# Substitutions in a minibinder against UPF0102 protein GYA62_07950

The target is the UPF0102 protein GYA62_07950 from Bacteroidota.

Target sequence: MNNSSHLDLGKRGEQIAVSYLVEKEYEIVETRWKHKHKEIDIIAKKNRTLVVVEVKTRSDNKYTQPEDAVDIKKQRFLTEAIEAFIQNYVDFDEIRFDIIAILLKQNEYTIYHIENAFEPV

Starting binder sequence: MLRIITVPSRPDQSVEDFVRELEEAFGSGADAVIVKMRLNYSPEEIRKLRELIDELRRRNGSEPLQFYLEILEIVLRRIEAQQ

All structures and binding effects described here come from computation, not measurement.

## 1. Phenylalanine 67 to tryptophan, isoleucine 79 to lysine

In the binder's third helix, Phe67 rests against target Arg58, Ala101, Ile102, Leu103 and Tyr112, while Ile79 makes no lasting contact. Our calculations indicate that the substitutions favor complex formation relative to the starting design.

Trp67 exchanges target Tyr112 for Lys56 and Thr57, and Lys79 hydrogen-bonds to the backbone of target Asn116. The broader ring, the new polar contact or both may be responsible. Both substitutions are carried forward.

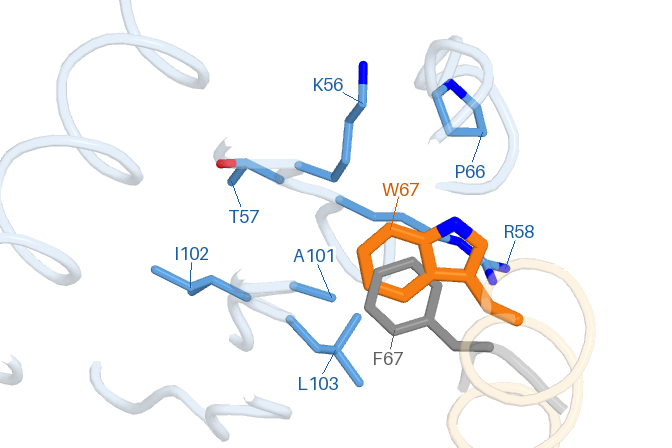
Phenylalanine 67 (gray) to tryptophan (orange), with target residues including Lys56, Thr57, Arg58 and Leu103 in blue. Only one of the repeated predictions is pictured each time, with dashes for its possible hydrogen bonds; some don't hold up in repeat predictions, and the text doesn't count them.

## 2. Alanine 32 to isoleucine, isoleucine 34 to arginine

The binder's second strand pairs with a target strand. From it, Ala32 contacts target Ile111, and Ile34 contacts target Tyr20, His113 and Glu115. The substituted complex is predicted to be far looser than with the best design so far.

No reliable binding arrangement emerges. Crowding at position 32 or a charge at position 34 could disturb the pairing, but the two effects cannot be separated. Neither substitution is kept.

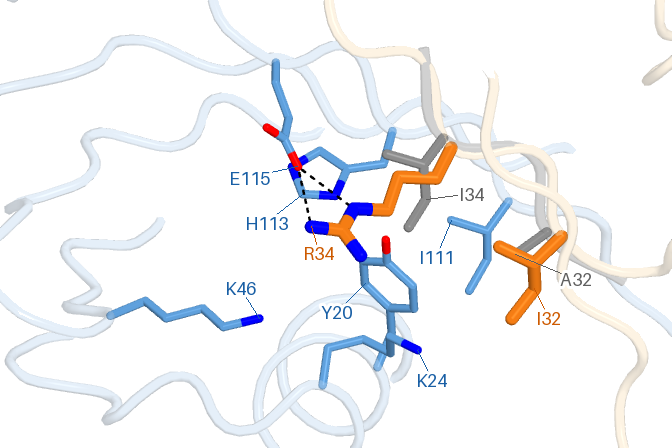
Alanine 32 to isoleucine and isoleucine 34 to arginine, with target Tyr20, Ile111, His113 and Glu115.

## 3. Alanine 32 to leucine, leucine 39 to proline

Binder Ala32 touches target Ile111, and Leu39, in the loop after the strand, lies against target Asn116. With both replaced, the binder is expected to bind much less readily.

Leu32 reaches target Tyr20 as well as Ile111, but binder Ile34 loses Tyr20 and Glu115, and Pro39 only grazes target Glu119. Leucine may displace its neighbor, or proline may constrain the loop unfavorably. Both are discarded.

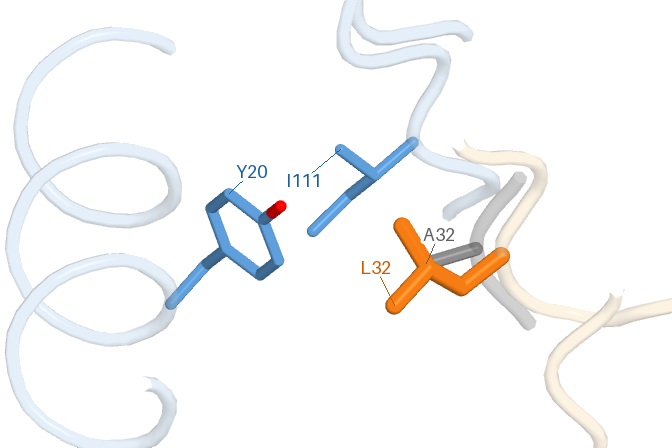
Alanine 32 to leucine, with target Tyr20 and Ile111.

## 4. Tryptophan 67 to phenylalanine, valine 75 to alanine

On the binder's third helix, Trp67 spans target Lys56 to Arg58 and Ala101 to Leu103, while Val75 meets target Ala117. Our calculations indicate that these substitutions disfavor complex formation.

Phe67 returns to target Tyr112 and gives up Lys56 and Thr57, while Ala75 still reaches target Ala117. Both side chains are smaller, so either may fill the interface less completely. Trp67 and Val75 stay.

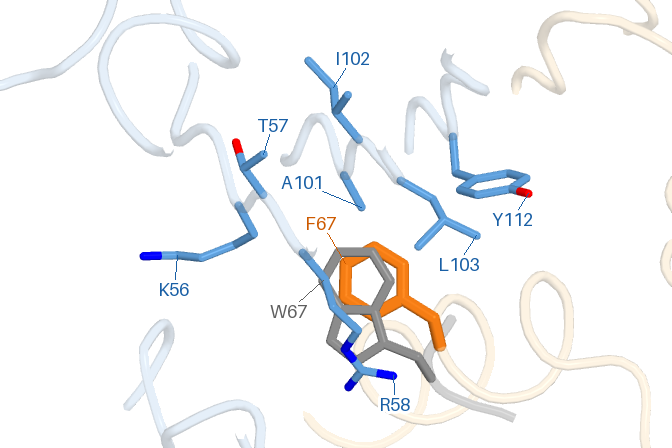
Tryptophan 67 to phenylalanine, with target Lys56, Thr57, Arg58, Leu103 and Tyr112.

## 5. Methionine 1 to serine

Met1, at the binder's amino terminus, only brushes target Glu23. The complex bearing serine is predicted to be far tighter than with the best design so far.

Ser1 touches Glu23 just as lightly, so the local contacts do not explain the gain. Elsewhere, binder Tyr68 leaves target Ile114 for Ala101 and a hydrogen bond to the Thr110 backbone, although how this follows from the substitution is unclear. Ser1 is carried forward.

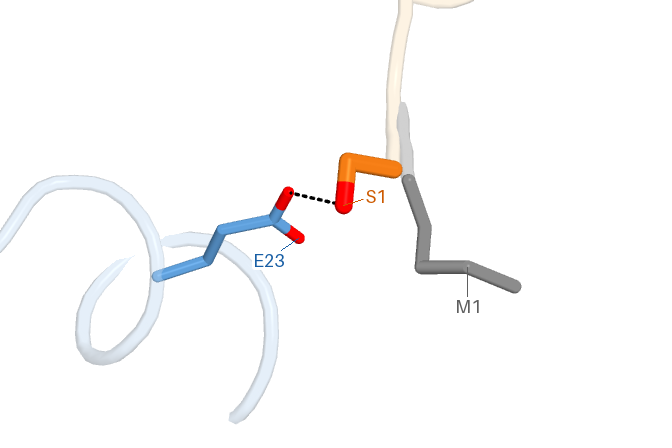
Methionine 1 to serine, with target Glu23.

## 6. Leucine 2 to valine, isoleucine 4 to leucine

Binder Leu2 contacts target Glu23 and Tyr109, and its backbone hydrogen-bonds to Glu23. Ile4, in the first strand, leans on target Lys24. With these substitutions, the binder is predicted to bind much less readily.

Val2 holds no lasting contact, and Leu4 scarcely reaches Lys24. Binder Ala32 and Ile34 also lose target Ile111 and His113, respectively. Since both positions remain hydrophobic, side-chain length or branching probably matters at one or both. The pair is dropped.

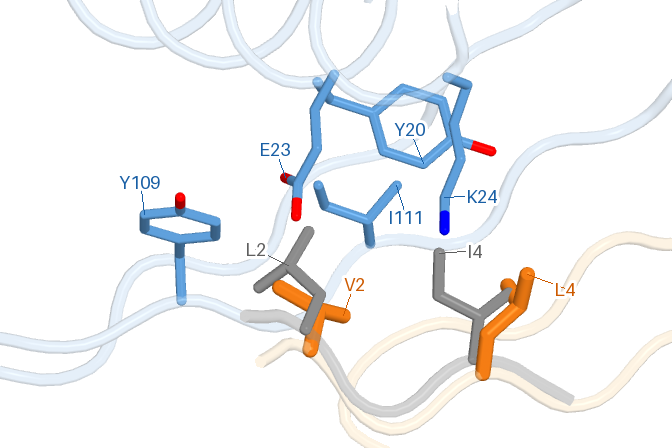
Leucine 2 to valine and isoleucine 4 to leucine, with target Glu23, Lys24 and Tyr109.

## 7. Leucine 2 to phenylalanine

Binder Leu2, the loop residue against target Glu23 and Tyr109, now changes alone. Our calculations indicate that the substitution is roughly neutral toward complex formation.

Phe2 keeps target Tyr109 but loses Glu23, including the hydrogen bond. An aromatic ring against the tyrosine may compensate, or the Glu23 contact may contribute little. Leu2 is retained.

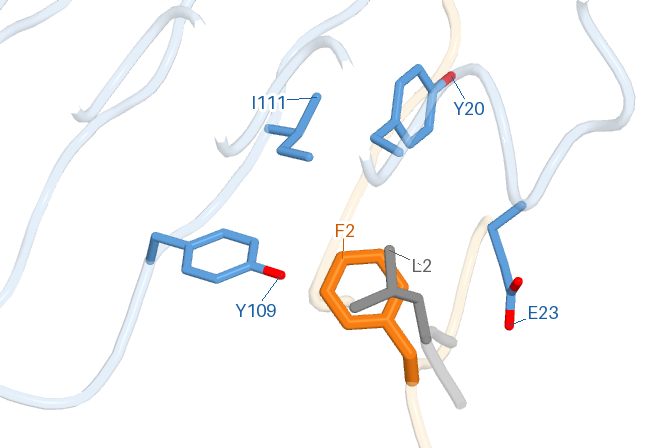
Leucine 2 to phenylalanine, with target Tyr20, Glu23, Tyr109 and Ile111.

## 8. Valine 35 to isoleucine, methionine 37 to alanine

In the binder's second strand, Val35 touches target Tyr112 and pairs with the backbone of His113 and Glu115. Met37 contacts target Ile114 and Asn116, and its backbone bonds to Glu115 and Asn116. The modelled complex is likely far looser with these substitutions than with the best design so far.

The binder can no longer be placed on the target with any certainty. Added bulk at position 35 or lost packing at position 37 could undermine the strand pairing. Neither substitution is adopted.

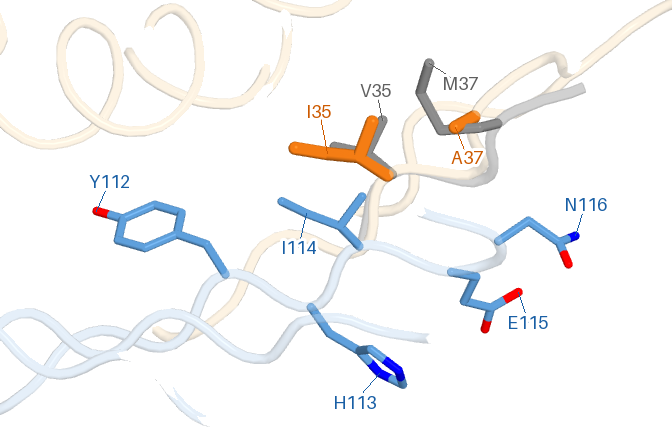
Valine 35 to isoleucine and methionine 37 to alanine, with target Tyr112 through Asn116.

## 9. Leucine 39 to serine

In the best design so far, the loop residue Leu39 only skims target Asn116 and Glu119. With serine in its place, the binder is expected to bind more readily.

Ser39 hydrogen-bonds to both residues, suggesting that a small hydroxyl side chain suits this polar patch better than a hydrocarbon. New contacts from binder Val75, Arg78 and Gln82 may also help. Ser39 is carried forward.

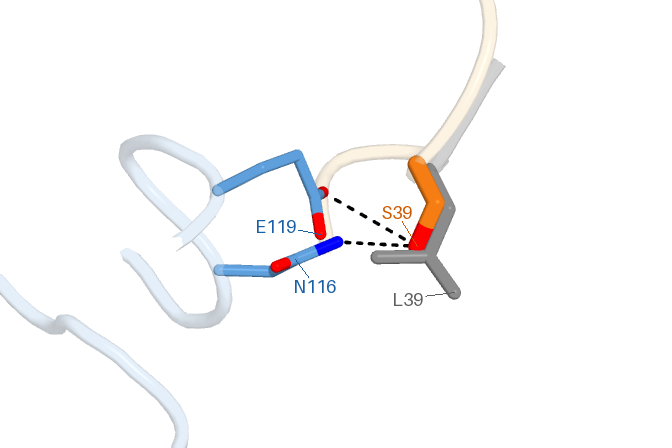
Leucine 39 to serine, with target Asn116 and Glu119.

## 10. Alanine 32 to proline

Binder Ala32 sits against target Ile111, where the paired strand begins. Our calculations indicate that proline here disfavors complex formation.

Pro32 keeps Ile111 and adds target Tyr20, but binder Asp31 trades its backbone-to-backbone bond with Ile111 for a different hydrogen bond. Farther away, binder Glu63 loses its salt bridge to target Arg58, and binder Arg78 approaches the like-charged target Lys56. The rigid ring plausibly distorts the strand and shifts the binder. Ala32 stays.

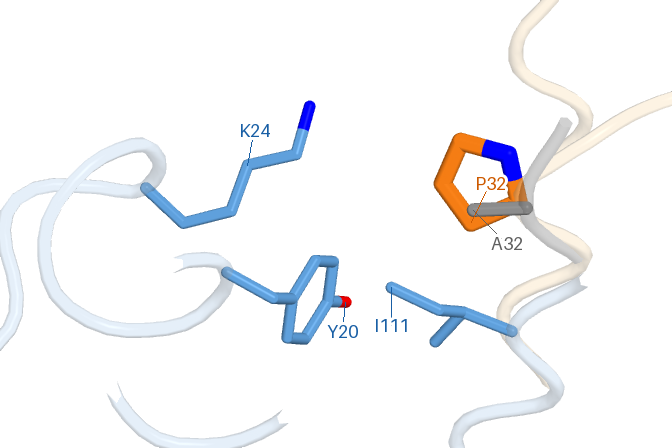
Alanine 32 to proline, with target Tyr20, Lys24 and Ile111.

## 11. Valine 33 to tryptophan, proline 64 to methionine

Binder Val33 pairs with the backbone of target Ile111 and His113 and touches Tyr112. Pro64, in the third helix, meets target Leu103. The complex bearing both substitutions is predicted to be far looser than with the best design so far.

The resulting arrangement is too uncertain to assign contacts. Tryptophan may be too large for the strand junction, though replacing the proline could also alter how the helix sits. Both substitutions are set aside.

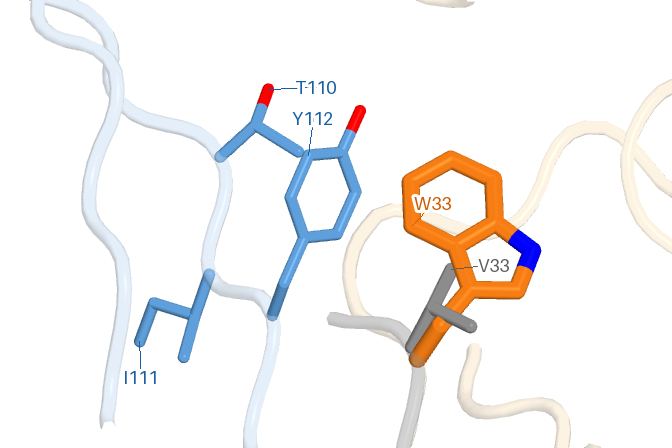
Valine 33 to tryptophan, with target Thr110, Ile111 and Tyr112.

## 12. Arginine 38 to lysine, glutamate 63 to glycine

The binder's loop residue Arg38 lightly touches target Asn116, and Glu63, in the third helix, forms a salt bridge with target Arg58. With both replaced, the binder is predicted to bind about as before.

Lys38 grazes target Asn116 and Glu119, Gly63 has no stable partner, and binder Ser39 loses its hydrogen bonds. These polar links may be worth little individually, or new packing of binder Val35 and Ile71 against target Ile114 and Ala101 may offset their loss. Neither substitution is kept.

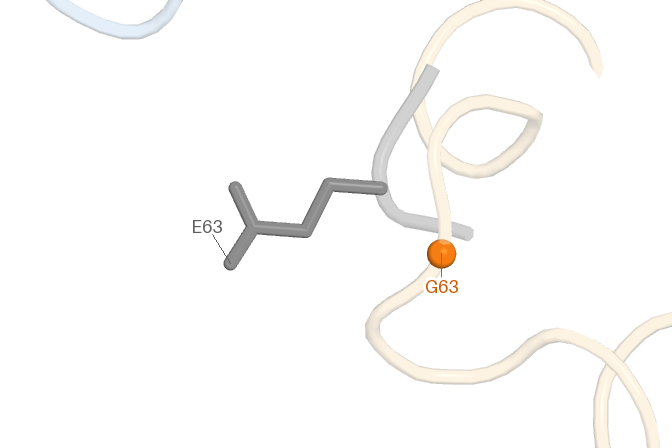
Glutamate 63 to glycine, with the earlier binder superimposed on the new pose and no target residue near enough to draw.

## 13. Valine 35 to tryptophan

Val35 joins the binder's second strand to target His113 and Glu115 through backbone hydrogen bonds. Our calculations indicate that tryptophan here strongly disfavors complex formation.

Trp35 preserves those bonds, yet binder Ser39 loses its bonds to target Asn116 and Glu119, and binder Ile71 leaves target Ile99. The same losses are tolerated in design 12, so they explain little alone. The bulky ring may strain the packing around the strand. Val35 is retained.

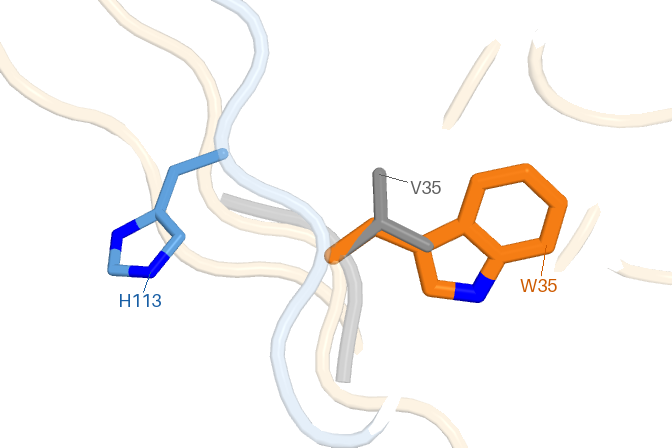
Valine 35 to tryptophan, with target His113.

## 14. Leucine 2 to tyrosine, arginine 38 to asparagine

At this stage both binder loop residues make only glancing contacts: Leu2 with target Tyr20, Glu23, Tyr109 and Ile111, and Arg38 with target Asn116. The substituted complex is expected to be far looser than with the best design so far.

Tyr2 brushes target Tyr109 and Ile111, Asn38 stays near target Asn116, and binder Tyr68 moves from target Ala101 to Ile114. These modest changes leave so large a loss unexplained. Both substitutions are discarded.

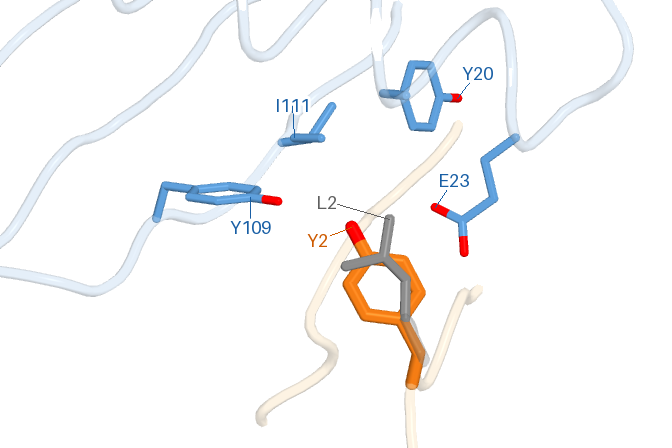
Leucine 2 to tyrosine, with target Tyr20, Glu23, Tyr109 and Ile111.

## 15. Tryptophan 67 to leucine, arginine 78 to tryptophan

Binder Trp67 covers target Lys56 to Arg58 and Ala101 to Leu103. Along the same helix, Arg78 forms a salt bridge with target Glu54 and contacts Gln75 and Phe118. With these substitutions, the binder is predicted to bind much less readily.

Leu67 reaches only target Arg58, Leu103 and Tyr112. Trp78 spreads over target Ile72, Gln75, Ile99, Ala117 and Phe118 but cannot form the salt bridge. Its wider contact apparently fails to repay the lost ring at position 67, the lost charge or both. Trp67 and Arg78 stay.

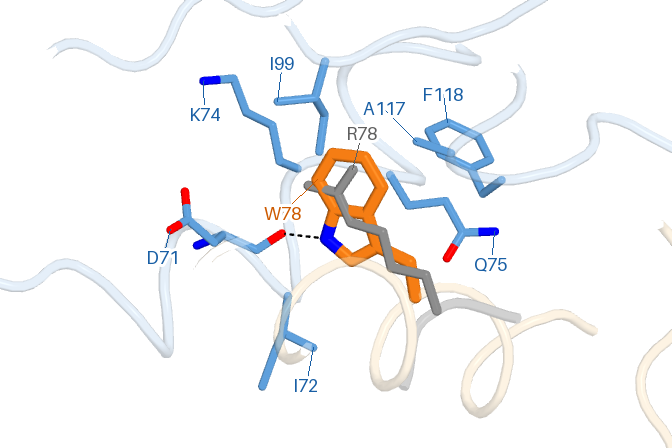
Arginine 78 to tryptophan, with target Ile72, Gln75, Ile99, Ala117 and Phe118.

## 16. Isoleucine 4 to threonine, isoleucine 74 to glutamine

Ile4, in the binder's first strand, rests on target Lys24, while Ile74, in the third helix, has no persistent contact. Our calculations indicate that the substitutions favor complex formation.

Thr4, branched like isoleucine, keeps the Lys24 contact and adds a hydrogen bond. Gln74 settles against target Val70, and binder Arg78 gains target Ile72 and a hydrogen bond to Gln75. Polar side chains may suit these interface margins, though neither substitution can be credited alone. Both are kept.

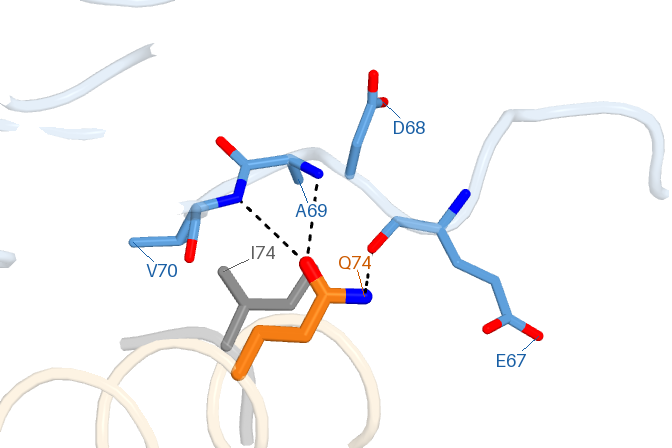
Isoleucine 74 to glutamine, with target Glu67, Asp68, Ala69 and Val70.

## What the predictions favor

Design 16 is the best overall, with a confidently modelled interface and far better predicted binding than the starting design. It carries Ser1, Thr4, Ser39, Trp67, Gln74 and Lys79.

Final binder sequence: SLRTITVPSRPDQSVEDFVRELEEAFGSGADAVIVKMRSNYSPEEIRKLRELIDELRRRNGSEPLQWYLEILEQVLRRKEAQQ

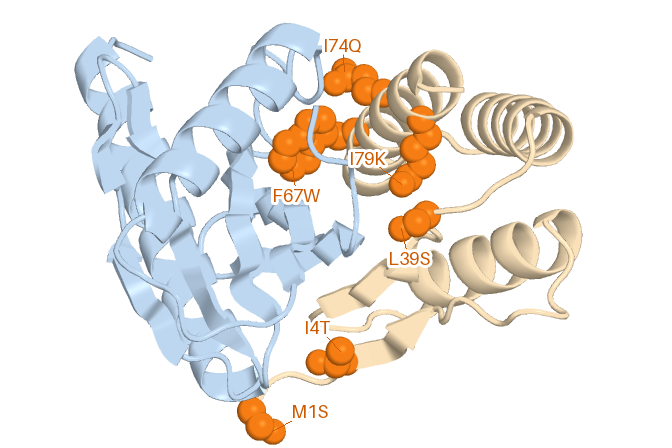
The final complex, with the target pale blue, the binder pale orange and the side chains that differ from the start as orange spheres.

The predictions favor a binder whose residues 31, 33, 35 and 37 pair backbone to backbone with target Ile111, His113 and Glu115. The best designs keep alanine at 32, compact valines at 33 and 35, and hydrophobic Ile34 and Met37. Proline at 32 and tryptophan at 35 are each disfavored alone, and every double substitution involving this strand also lowers predicted binding.

The binder's third helix supplies the other main surface. The favored combination has a broad aromatic ring at 67 against target Lys56 to Arg58 and Ala101 to Leu103, supported by Tyr68 and hydrophobic residues at 64, 71 and 75. Long polar or basic side chains at 74, 78 and 79 reach target Val70, Gln75 and Glu119, respectively. Designs that shrink residue 67 fare worse, although each carries a second substitution.

At the margins, the predictions favor small hydroxyl side chains: serine at binder position 39 beside target Asn116 and Glu119, serine at 1 for reasons that remain unclear, and possibly threonine at 4 beside target Lys24. Binder position 2 accepts leucine or phenylalanine. Above all, the predictions argue against adding bulk or rigidity to the paired strand, even when the new side chain touches more of the target.